# Tuning a minibinder against a nucleotidyltransferase

The surface this binder covers is built from helices, and it mixes charged and polar side chains with a few hydrophobic ones. It belongs to a nucleotidyltransferase from an unclassified member of Candidatus Dependentiae, and the sequence used here may be just one domain of that protein.

Target sequence: MEKIKNRQNSLEKSINSLERSVEKYKNKKFTDLNDYQEFRDSIIQRFEFTTDIFWKFISDYLKDEYSMQLDIIRPKPVLKESQNVGILSQEEHDLAIKMIESRNITSHSYNEELAEKITHEIPQYFDLIKTVFNRIKS

The binder has 74 residues, forming an opening loop and three helices.

Starting design: NNPNGKPSLYTKEDGELIPEIVRMEVEEAQDDAALIKRLQRVIRVIRAGGAGDKDVEAAAKELQEFIEELKARQ

A model of the two together, with the target as the first chain:
């Protein structure tokens, strides 16, 4: 099986997993503070994995569909190239950059205030990932 | 969505993702120390999603054993 097909299947599963968490967050039916805090940790970590798989899927897509040689395999350069070839609109690229910055914050700095801010932002990042994925998946 | 009002944080799809997540972390890691840190995070995620689930704990134990092998070869 091609590398991009494996990545596509993993991204789809990760999107589905994140979607269930986003819907639970929108319903906001938590039994107590500990239940919410466990959920918040889980949705943030699902967001991290989904974001990581997403930009790598974009990288694979650029290599396979555009025959692109990417010298720098890092999230922001990959996302910029996807805008350059028309996969992402400017607005989608700008939101994706904010998403990458939020993902980096969760890995390096973590406190109650940042966790709440990022959790509030995750639904819009989920919508971005799902929209772009559905547009370009085979 | 779970119509019973409590969406499960751990599902069959989450379990199917673990091997691909591990493969991705192995591809990303620059050395064994970085890989260890990434795998420790995978363990935290799967436990947060499925605390008390026997399949989750078996997967977590398997990953912890792999981490110990990595530590041993430095």
């Amino acid at each position: 099986m091609e590398k991009i097909k494996n990545r596509q299947n993993s991204l789809e599963k990760s999107i589905n997993s994140l979607e269930r968490s986003v819907e639970k967050y929108k319903n906001k039916k938590f039994t107590d503070l500990n239940d919410y805090q466990e959920f918040r940790d889980s949705i943030i970590q699902r967001f991290e994995f989904t974001t990581d798989i997403f930009w790598k899927f974009i990288s694979d897509y650029l290599k396979d569909e555009y025959s692109m040689q990417l010298d720098i395999i890092r999230p922001k350069p990959v996302l910029k190239e996807s805008q350059n070839v028309g996969i992402l609109s400017q607005e989608e690229h700008d939101l994706a950059i904010k998403m990458i910055e939020s993902r980096n914050i969760t890995s390096h700095s973590y406190n109650e205030e940042l966790a709440e801010k990022i959790t509030h932002e995750i639904p819009q990042y989920f919508d971005l990932i799902k929209t772009v994925f559905n547009r370009i998946k085979s | 969505n779970n119509p019973n009002g409590k969406p499960s944080l751990y599902t069959k799809e989450d379990g199917e993702l673990i091997p691909e997540i591990v493969r991705m972390e192995v591809e990303e890691a620059q050395d064994d120390a970085a890989l260890i840190k990434r795998l420790q995070r995978v363990i935290r995620v799967i436990r947060a999603g499925g605390a008390g689930d026997k399949d989750v704990e078996a997967a977590a134990k398997e990953l912890q054993e792999f981490i110990e092998e990595l530590k041993a070869r430095q």

Every structure and outcome below is computed, and none is a laboratory measurement. Each variant makes one replacement in the reference, the best design so far, and is compared with it. The first reference is the starting design, which the model cannot place on the target with any certainty.

## 1. Leu9Phe

Leu9, in the binder's opening loop, has no dependable target contacts when it gives way to a larger, aromatic phenylalanine. Predicted affinity is about the same. The binder's placement remains uncertain, and the leucine stays.

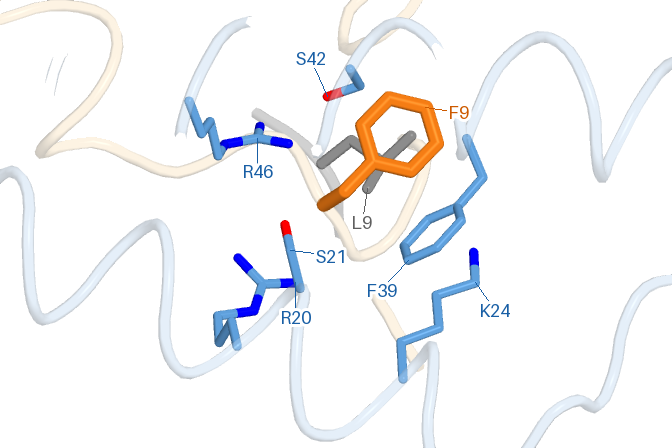
Leu9Phe with target Phe39, Ser42 and Arg46 among the residues drawn; in close-ups the old side chain is gray, the new one orange and the target's residues blue. Only one of the repeated predictions is pictured each time, with dashes for its possible hydrogen bonds; the text goes by what most predictions agree on, which may be fewer bonds.

## 2. Leu17Lys

This replacement puts a positive charge in the binder's first helix, where Leu17 has no established partner. It is expected to reduce affinity, so it is dropped. Losing a hydrophobic side chain may be the cost, but neither design docks reliably enough to tell.

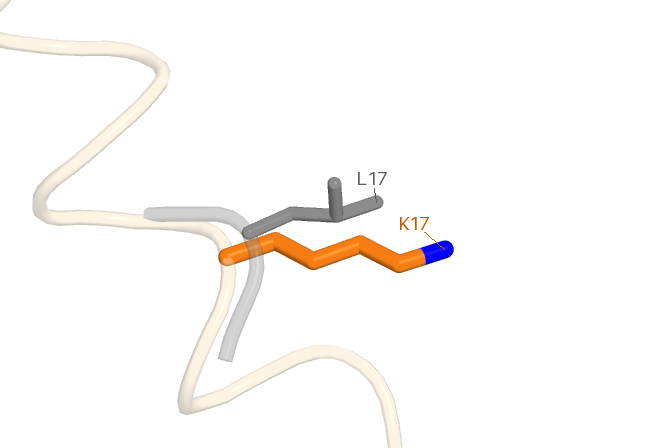
Leu17Lys, with the old binder laid onto the new pose and no target residue close enough to draw.

## 3. Ala48Gln

Binder Ala48, in the second helix and without known contacts, becomes a longer, polar glutamine. Predicted affinity holds roughly steady. No clear binding mode emerges, and the reference is unchanged.

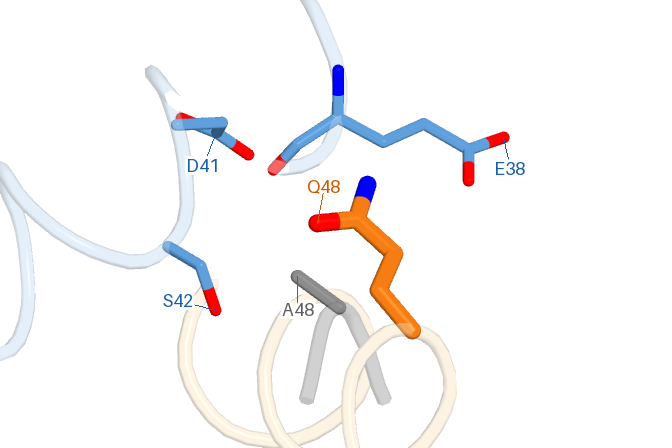
Ala48Gln, shown with target Glu38, Asp41 and Ser42.

## 4. Phe66Tyr

A hydroxyl is added to the ring of Phe66, a residue of the binder's third helix with no assignable target neighbors. The replacement is expected to leave affinity much as it was. Docking is still unresolved, and phenylalanine is retained.

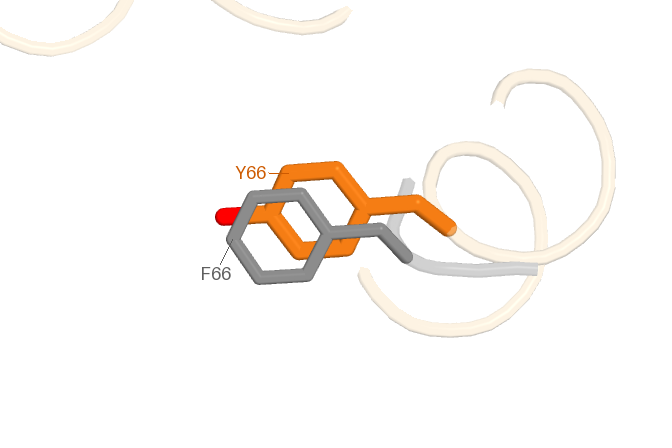
Phe66Tyr, with no target residue near enough to appear.

## 5. Ala48Ser

Binder Ala48, still without a defined partner, now becomes serine. There is no real shift in predicted affinity, and alanine remains. Neither a short nor a long polar side chain here settles the binder onto the target.

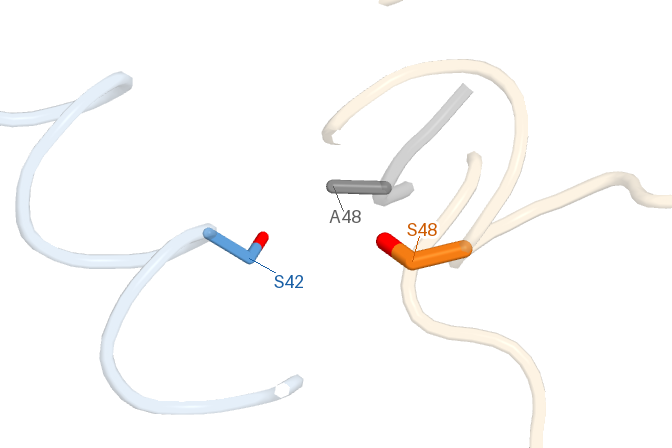
Ala48Ser beside target Ser42.

## 6. Glu27Gln

Glu27, in the binder's first helix, has no trustworthy contacts at this stage. Glutamine keeps its shape while removing its charge. Predicted affinity is essentially level, and the variant is set aside. With both placements uncertain, this says little about what the charge could do in a defined interface.

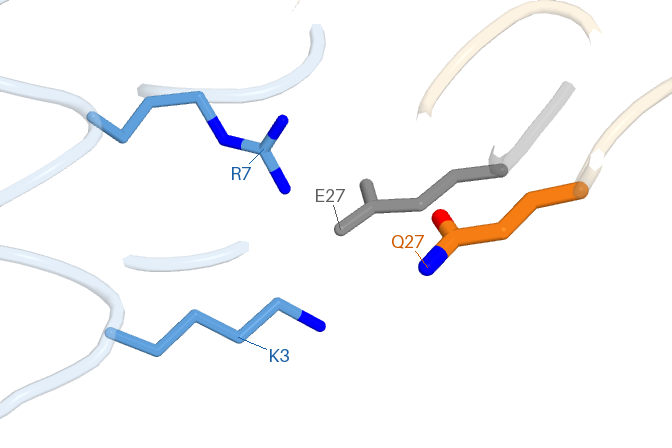
Glu27Gln, drawn with target Lys3 and Arg7.

## 7. Asp14Asn

The binder's first helix has another acid at Asp14, also without identifiable partners, and here it becomes the matching amide. Predicted affinity decreases, so aspartate stays. The negative charge may matter, although there are no reliable contacts to explain the result.

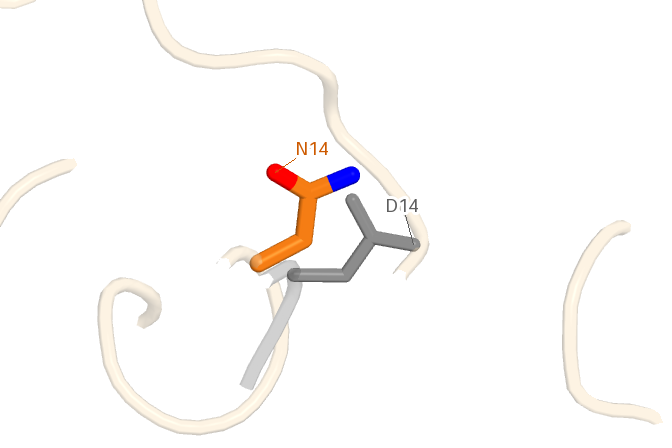
Asp14Asn, with the old binder overlaid on the new pose and no target residue in drawing range.

## 8. Lys6Arg

In the binder's loop, Lys6, whose contacts are undetermined, is exchanged for the other strongly basic residue. Affinity is expected to stay about where it was. The complex is still poorly defined, and lysine is kept.

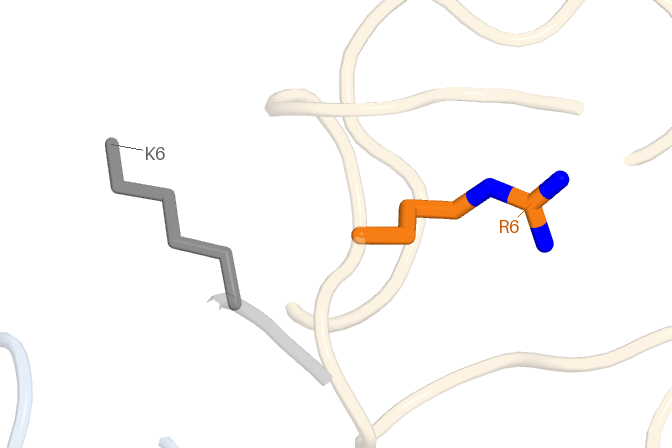
Lys6Arg, with the old binder superimposed on the new pose and no target residue close enough to show.

## 9. Glu57Arg

This replacement reverses a charge in the binder's third helix, where Glu57 has no known target partner. It is expected to enhance affinity, and the variant becomes the reference.

The binder now has a pose whose contacts can be read, yet Arg57 itself touches nothing on the target consistently. The contacts therefore do not explain the gain. An indirect effect on the binder's fold or overall charge is possible.

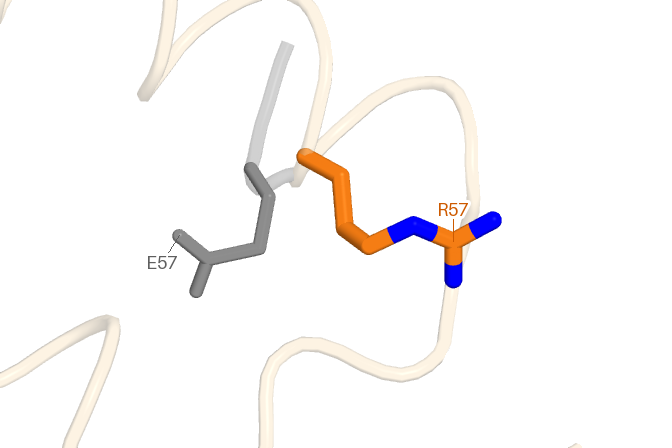
Glu57Arg, with no target residue lying close enough to be drawn.

## 10. Asp14Gln

In the new reference, binder Asp14 forms a hydrogen bond with target Ser17 and a salt bridge with target Arg46. Replacing it with the longer, neutral glutamine is expected to reduce affinity sharply, and the variant is discarded.

The model can no longer place the binder with confidence. Asparagine and glutamine differ in length but both lack the charge, which suggests that the pairing with Arg46 is what makes aspartate valuable.

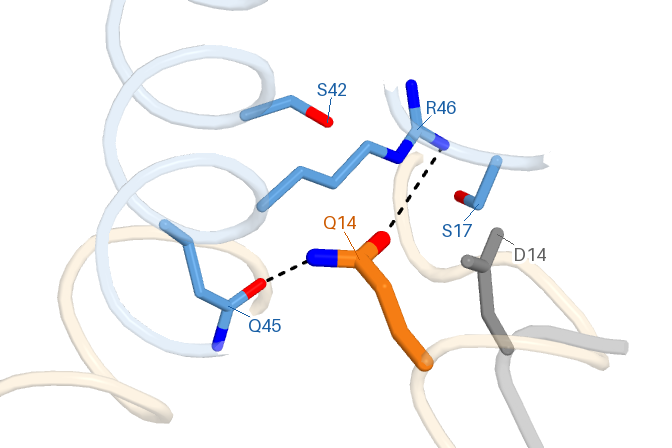
Asp14Gln among target Ser17, Ser42, Gln45 and Arg46.

## 11. Tyr10Phe

Tyr10, in the binder's loop, rests against target Ser42 and Arg46 and hydrogen-bonds to target Gln45. Phenylalanine keeps the ring and removes the hydroxyl. Predicted affinity increases, and this variant takes over as the reference, with Arg57 carried along.

Phe10 still lies against Ser42 and Arg46, without the hydrogen bond. Elsewhere, binder Val42 now meets target Gln45, and binder Arg41 hydrogen-bonds to the backbone of target Thr106. Removing the hydroxyl may let the second helix sit closer. A hydrogen bond is not automatically a net gain, since its polar groups must give up water to form it.

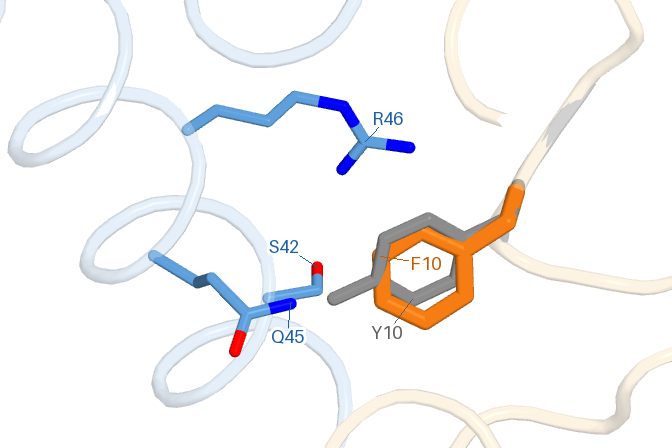
Tyr10Phe against target Ser42, Gln45 and Arg46.

## 12. Thr11Tyr

The next residue in the binder's loop, Thr11, makes a hydrogen bond to target Arg20. With tyrosine in its place, predicted affinity decreases steeply, and threonine is retained.

Tyr11 does find contacts, lying against target Ser17, Arg20 and Arg46, and binder Glu20 picks up packing with target Ser10. However, the hydrogen bond to Arg20 is gone, binder Phe10 leaves Ser42 and Arg46, and binder Arg41 loses its bond to the Thr106 backbone. The bulky ring probably makes room for itself by displacing better interactions.

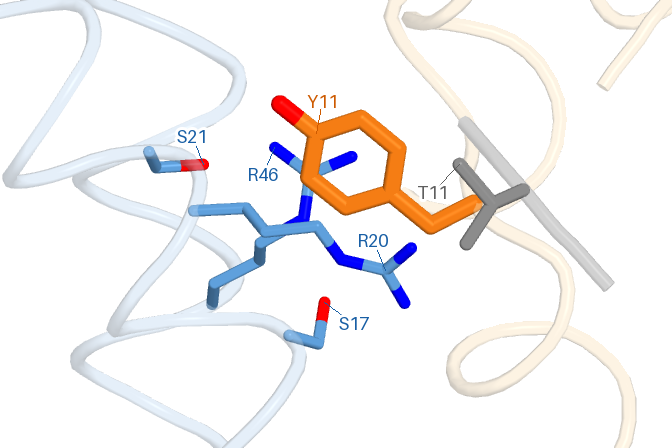
Thr11Tyr with target Ser17, Arg20, Ser21 and Arg46.

## 13. Met24Gln

Met24 reaches from the binder's first helix to touch target Asp52, Ile53 and Lys56. Glutamine is similar in length but ends in a polar amide. A large decrease in predicted affinity follows, so methionine stays.

The variant has no dependable docking position. Although Asp52 and Lys56 are charged, Ile53 and the carbon chain of the lysine offer a greasy surface, which likely suits methionine better than an amide that needs hydrogen-bonding partners.

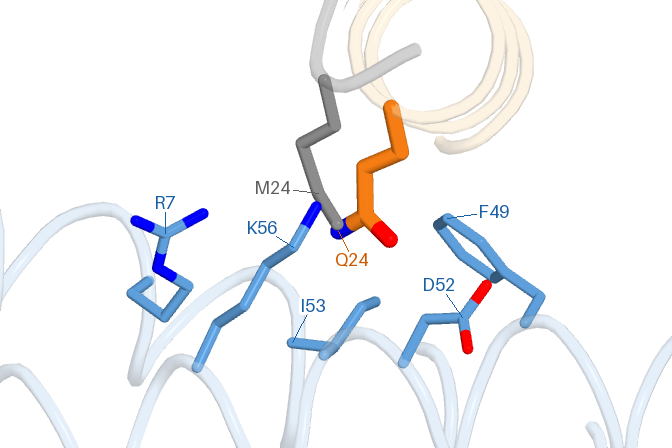
Met24Gln, shown with target Arg7, Phe49, Asp52, Ile53 and Lys56.

## 14. Leu17Asp

Binder Leu17 now has defined neighbors, nestling against target Ser10, Lys13 and Ser14. It is replaced by a short, negatively charged aspartate. This is expected to reduce affinity greatly, and the reference stands.

The binder's placement becomes uncertain again. Target Lys13 might look like a partner for an acid, but both a positive and a negative residue have now fared worse than leucine. The position seems to need nonpolar bulk, even among polar neighbors.

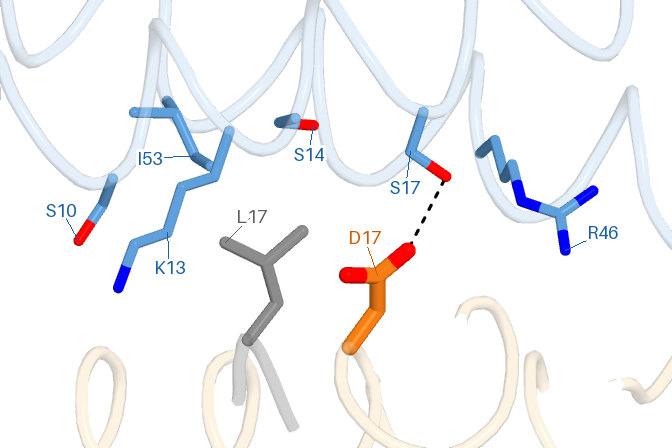
Leu17Asp near target Ser10, Lys13, Ser14 and Ile53.

## 15. Leu9Thr

In the binder's loop, Leu9 sits against target Glu38, Phe39 and Ser42, while its backbone hydrogen-bonds to target Arg46. Threonine is smaller and more polar. Predicted affinity decreases by a wide margin, and leucine is kept.

No reliable pose survives. Threonine probably cannot cover the surface around Phe39. That would fit the neutral result for the large, hydrophobic phenylalanine, although that comparison was made before the binder had a defined pose.

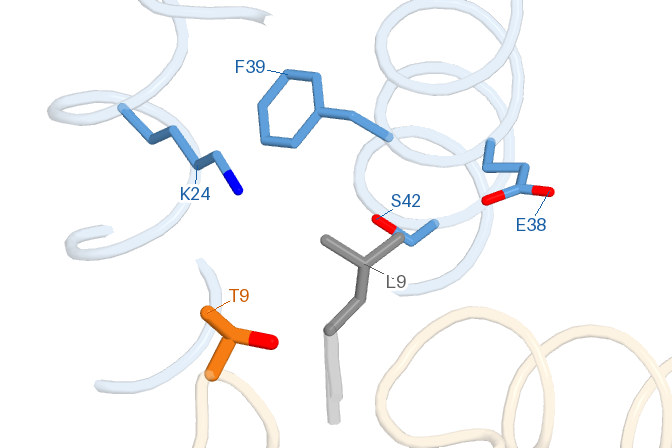
Leu9Thr, with the variant laid onto the earlier design's pose beside target Lys24, Glu38, Phe39 and Ser42.

## 16. Val42Ile

Val42, in the binder's second helix, contacts target Gln45 and Phe49. Isoleucine adds one carbon while keeping the branch next to the backbone. The replacement is expected to enhance affinity substantially, and it joins Arg57 and Phe10 in a new reference.

Ile42 touches the same target residues, and binder Arg38 gains a salt bridge with target Glu48. The extra carbon plausibly fills the space by Phe49 more snugly, seating the helix so that the charged pair can meet.

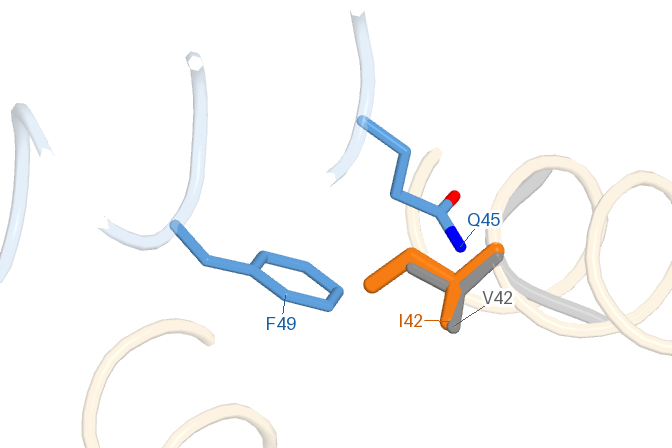
Val42Ile facing target Gln45 and Phe49.

## 17. Lys6Tyr

Lys6, in the binder's loop, forms salt bridges with target Asp35 and Glu38. When it becomes an uncharged tyrosine, predicted affinity decreases markedly, and the replacement is not kept.

Tyr6 makes no lasting contact with the target. This acidic patch appears to call for a positive charge, a reading consistent with the earlier neutral result for arginine, though that came from an uncertain pose.

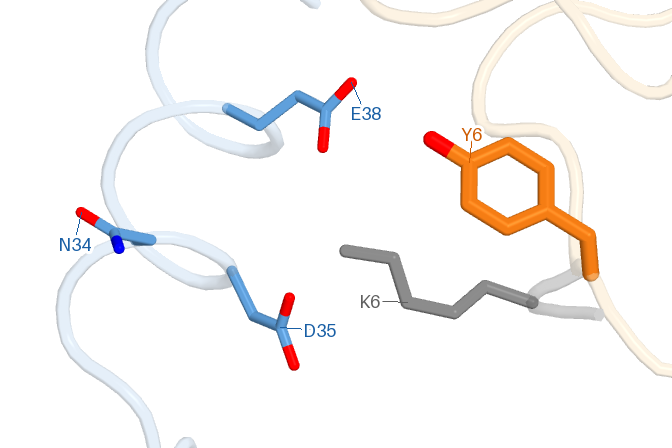
Lys6Tyr alongside target Asn34, Asp35 and Glu38.

## 18. Glu20Ile

Glu20, in the binder's first helix, makes a salt bridge with target Arg7 and a hydrogen bond with target Ser10. Swapping it for hydrophobic isoleucine is expected to reduce affinity considerably, so glutamate remains.

Ile20 only grazes Ser10, and binder Ile42 loses its contact with target Gln45. Isoleucine can reproduce neither polar interaction, and the change in the second helix hints that Glu20 helps position the binder as a whole.

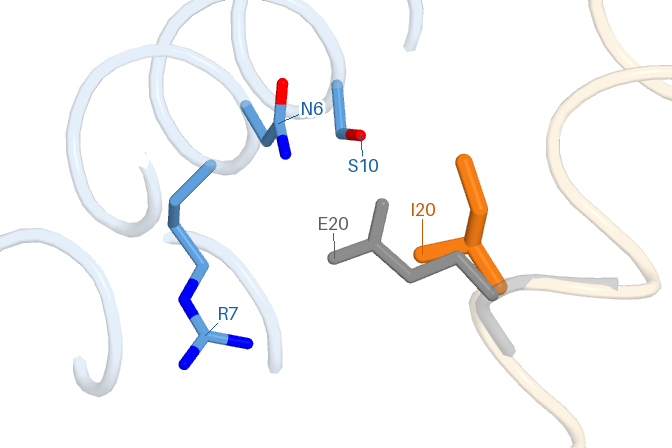
Glu20Ile with target Asn6, Arg7 and Ser10.

## 19. Ile42Leu

Binder Ile42, lying against target Gln45 and Phe49, becomes leucine, which has the same atoms but branches one carbon farther out. Predicted affinity decreases strongly, and isoleucine stays.

Leu42 keeps Gln45 but loses Phe49, and the rest of the interface rearranges. Binder Asp14 gains a salt bridge with target Arg20, binder Leu17 reaches target Phe49, and binder Val45 meets target Ser42. Meanwhile, binder Leu9 and Phe10 both lose target Ser42, and binder Glu20 loses its salt bridge with target Arg7. Valine and isoleucine both reach Phe49, so branching next to the backbone appears to matter, with isoleucine's added length improving the fit.

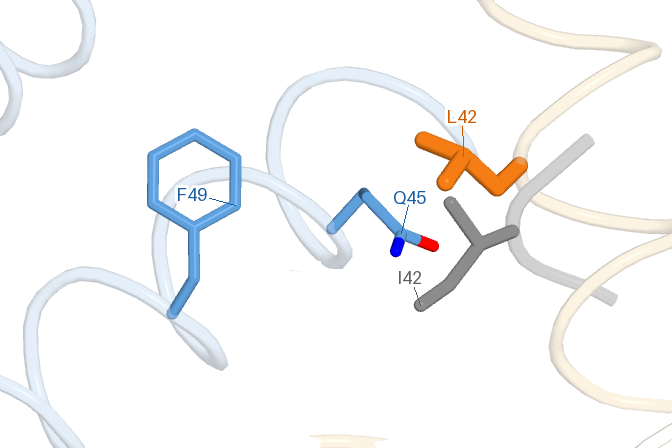
Ile42Leu next to target Gln45 and Phe49.

## The resulting design

The best design is variant 16, which carries Tyr10Phe + Val42Ile + Glu57Arg. Its predicted affinity is far higher than that of the starting design, and its interface is modelled with confidence.

Final design: NNPNGKPSLFTKEDGELIPEIVRMEVEEAQDDAALIKRLQRIIRVIRAGGAGDKDVRAAAKELQEFIEELKARQ

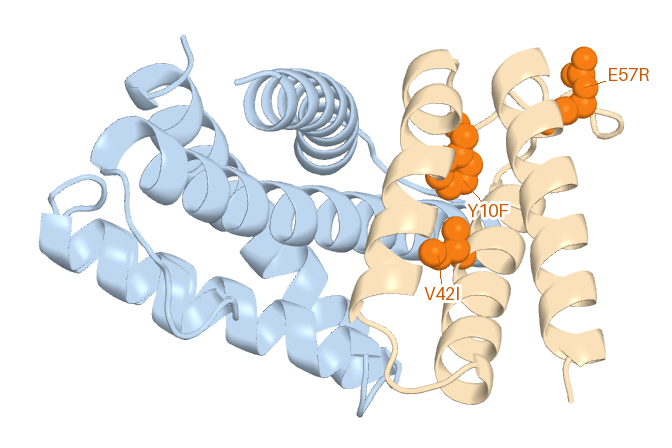
The whole final complex, with the target in pale blue, the binder in pale orange and the side chains that differ from the start as orange spheres.

## What this target wants from a binder

The predictions favor closely fitted hydrophobic side chains around target Phe49 and Ile53. Binder Ile42 and Met24 supply them, with Ile18 and Ile21 making further contacts that were not tested. Leu17 covers the nearby surface at target Ser10, Lys13 and Ser14. In the binder's loop, the predictions favor a large nonpolar residue at position 9 against target Phe39, phenylalanine over tyrosine at position 10, and a small hydrogen-bonding threonine at position 11.

Around this packing, they favor complementary charges: binder Lys6 for target Asp35 and Glu38, binder Asp14 for target Arg46, and binder Glu20 for target Arg7. In the final model, binder Glu13, Glu16, Glu27 and Glu28 also pair with basic target residues, and binder Arg38 and Arg41 with target Glu48, though no variant tests those pairs in a defined pose. Like charges remain close between binder Glu25 and target Asp52, and between binder Arg38 and target Arg103. Binder Arg57 is favored too, for reasons the contacts do not reveal.

The changes to avoid, according to the predictions, are removing the charge at binder positions 6, 14 or 20, putting polar or charged side chains at 9, 17 or 24, and crowding position 11 with a ring. At position 42, they favor the particular shape of isoleucine over both the smaller valine and the differently branched leucine.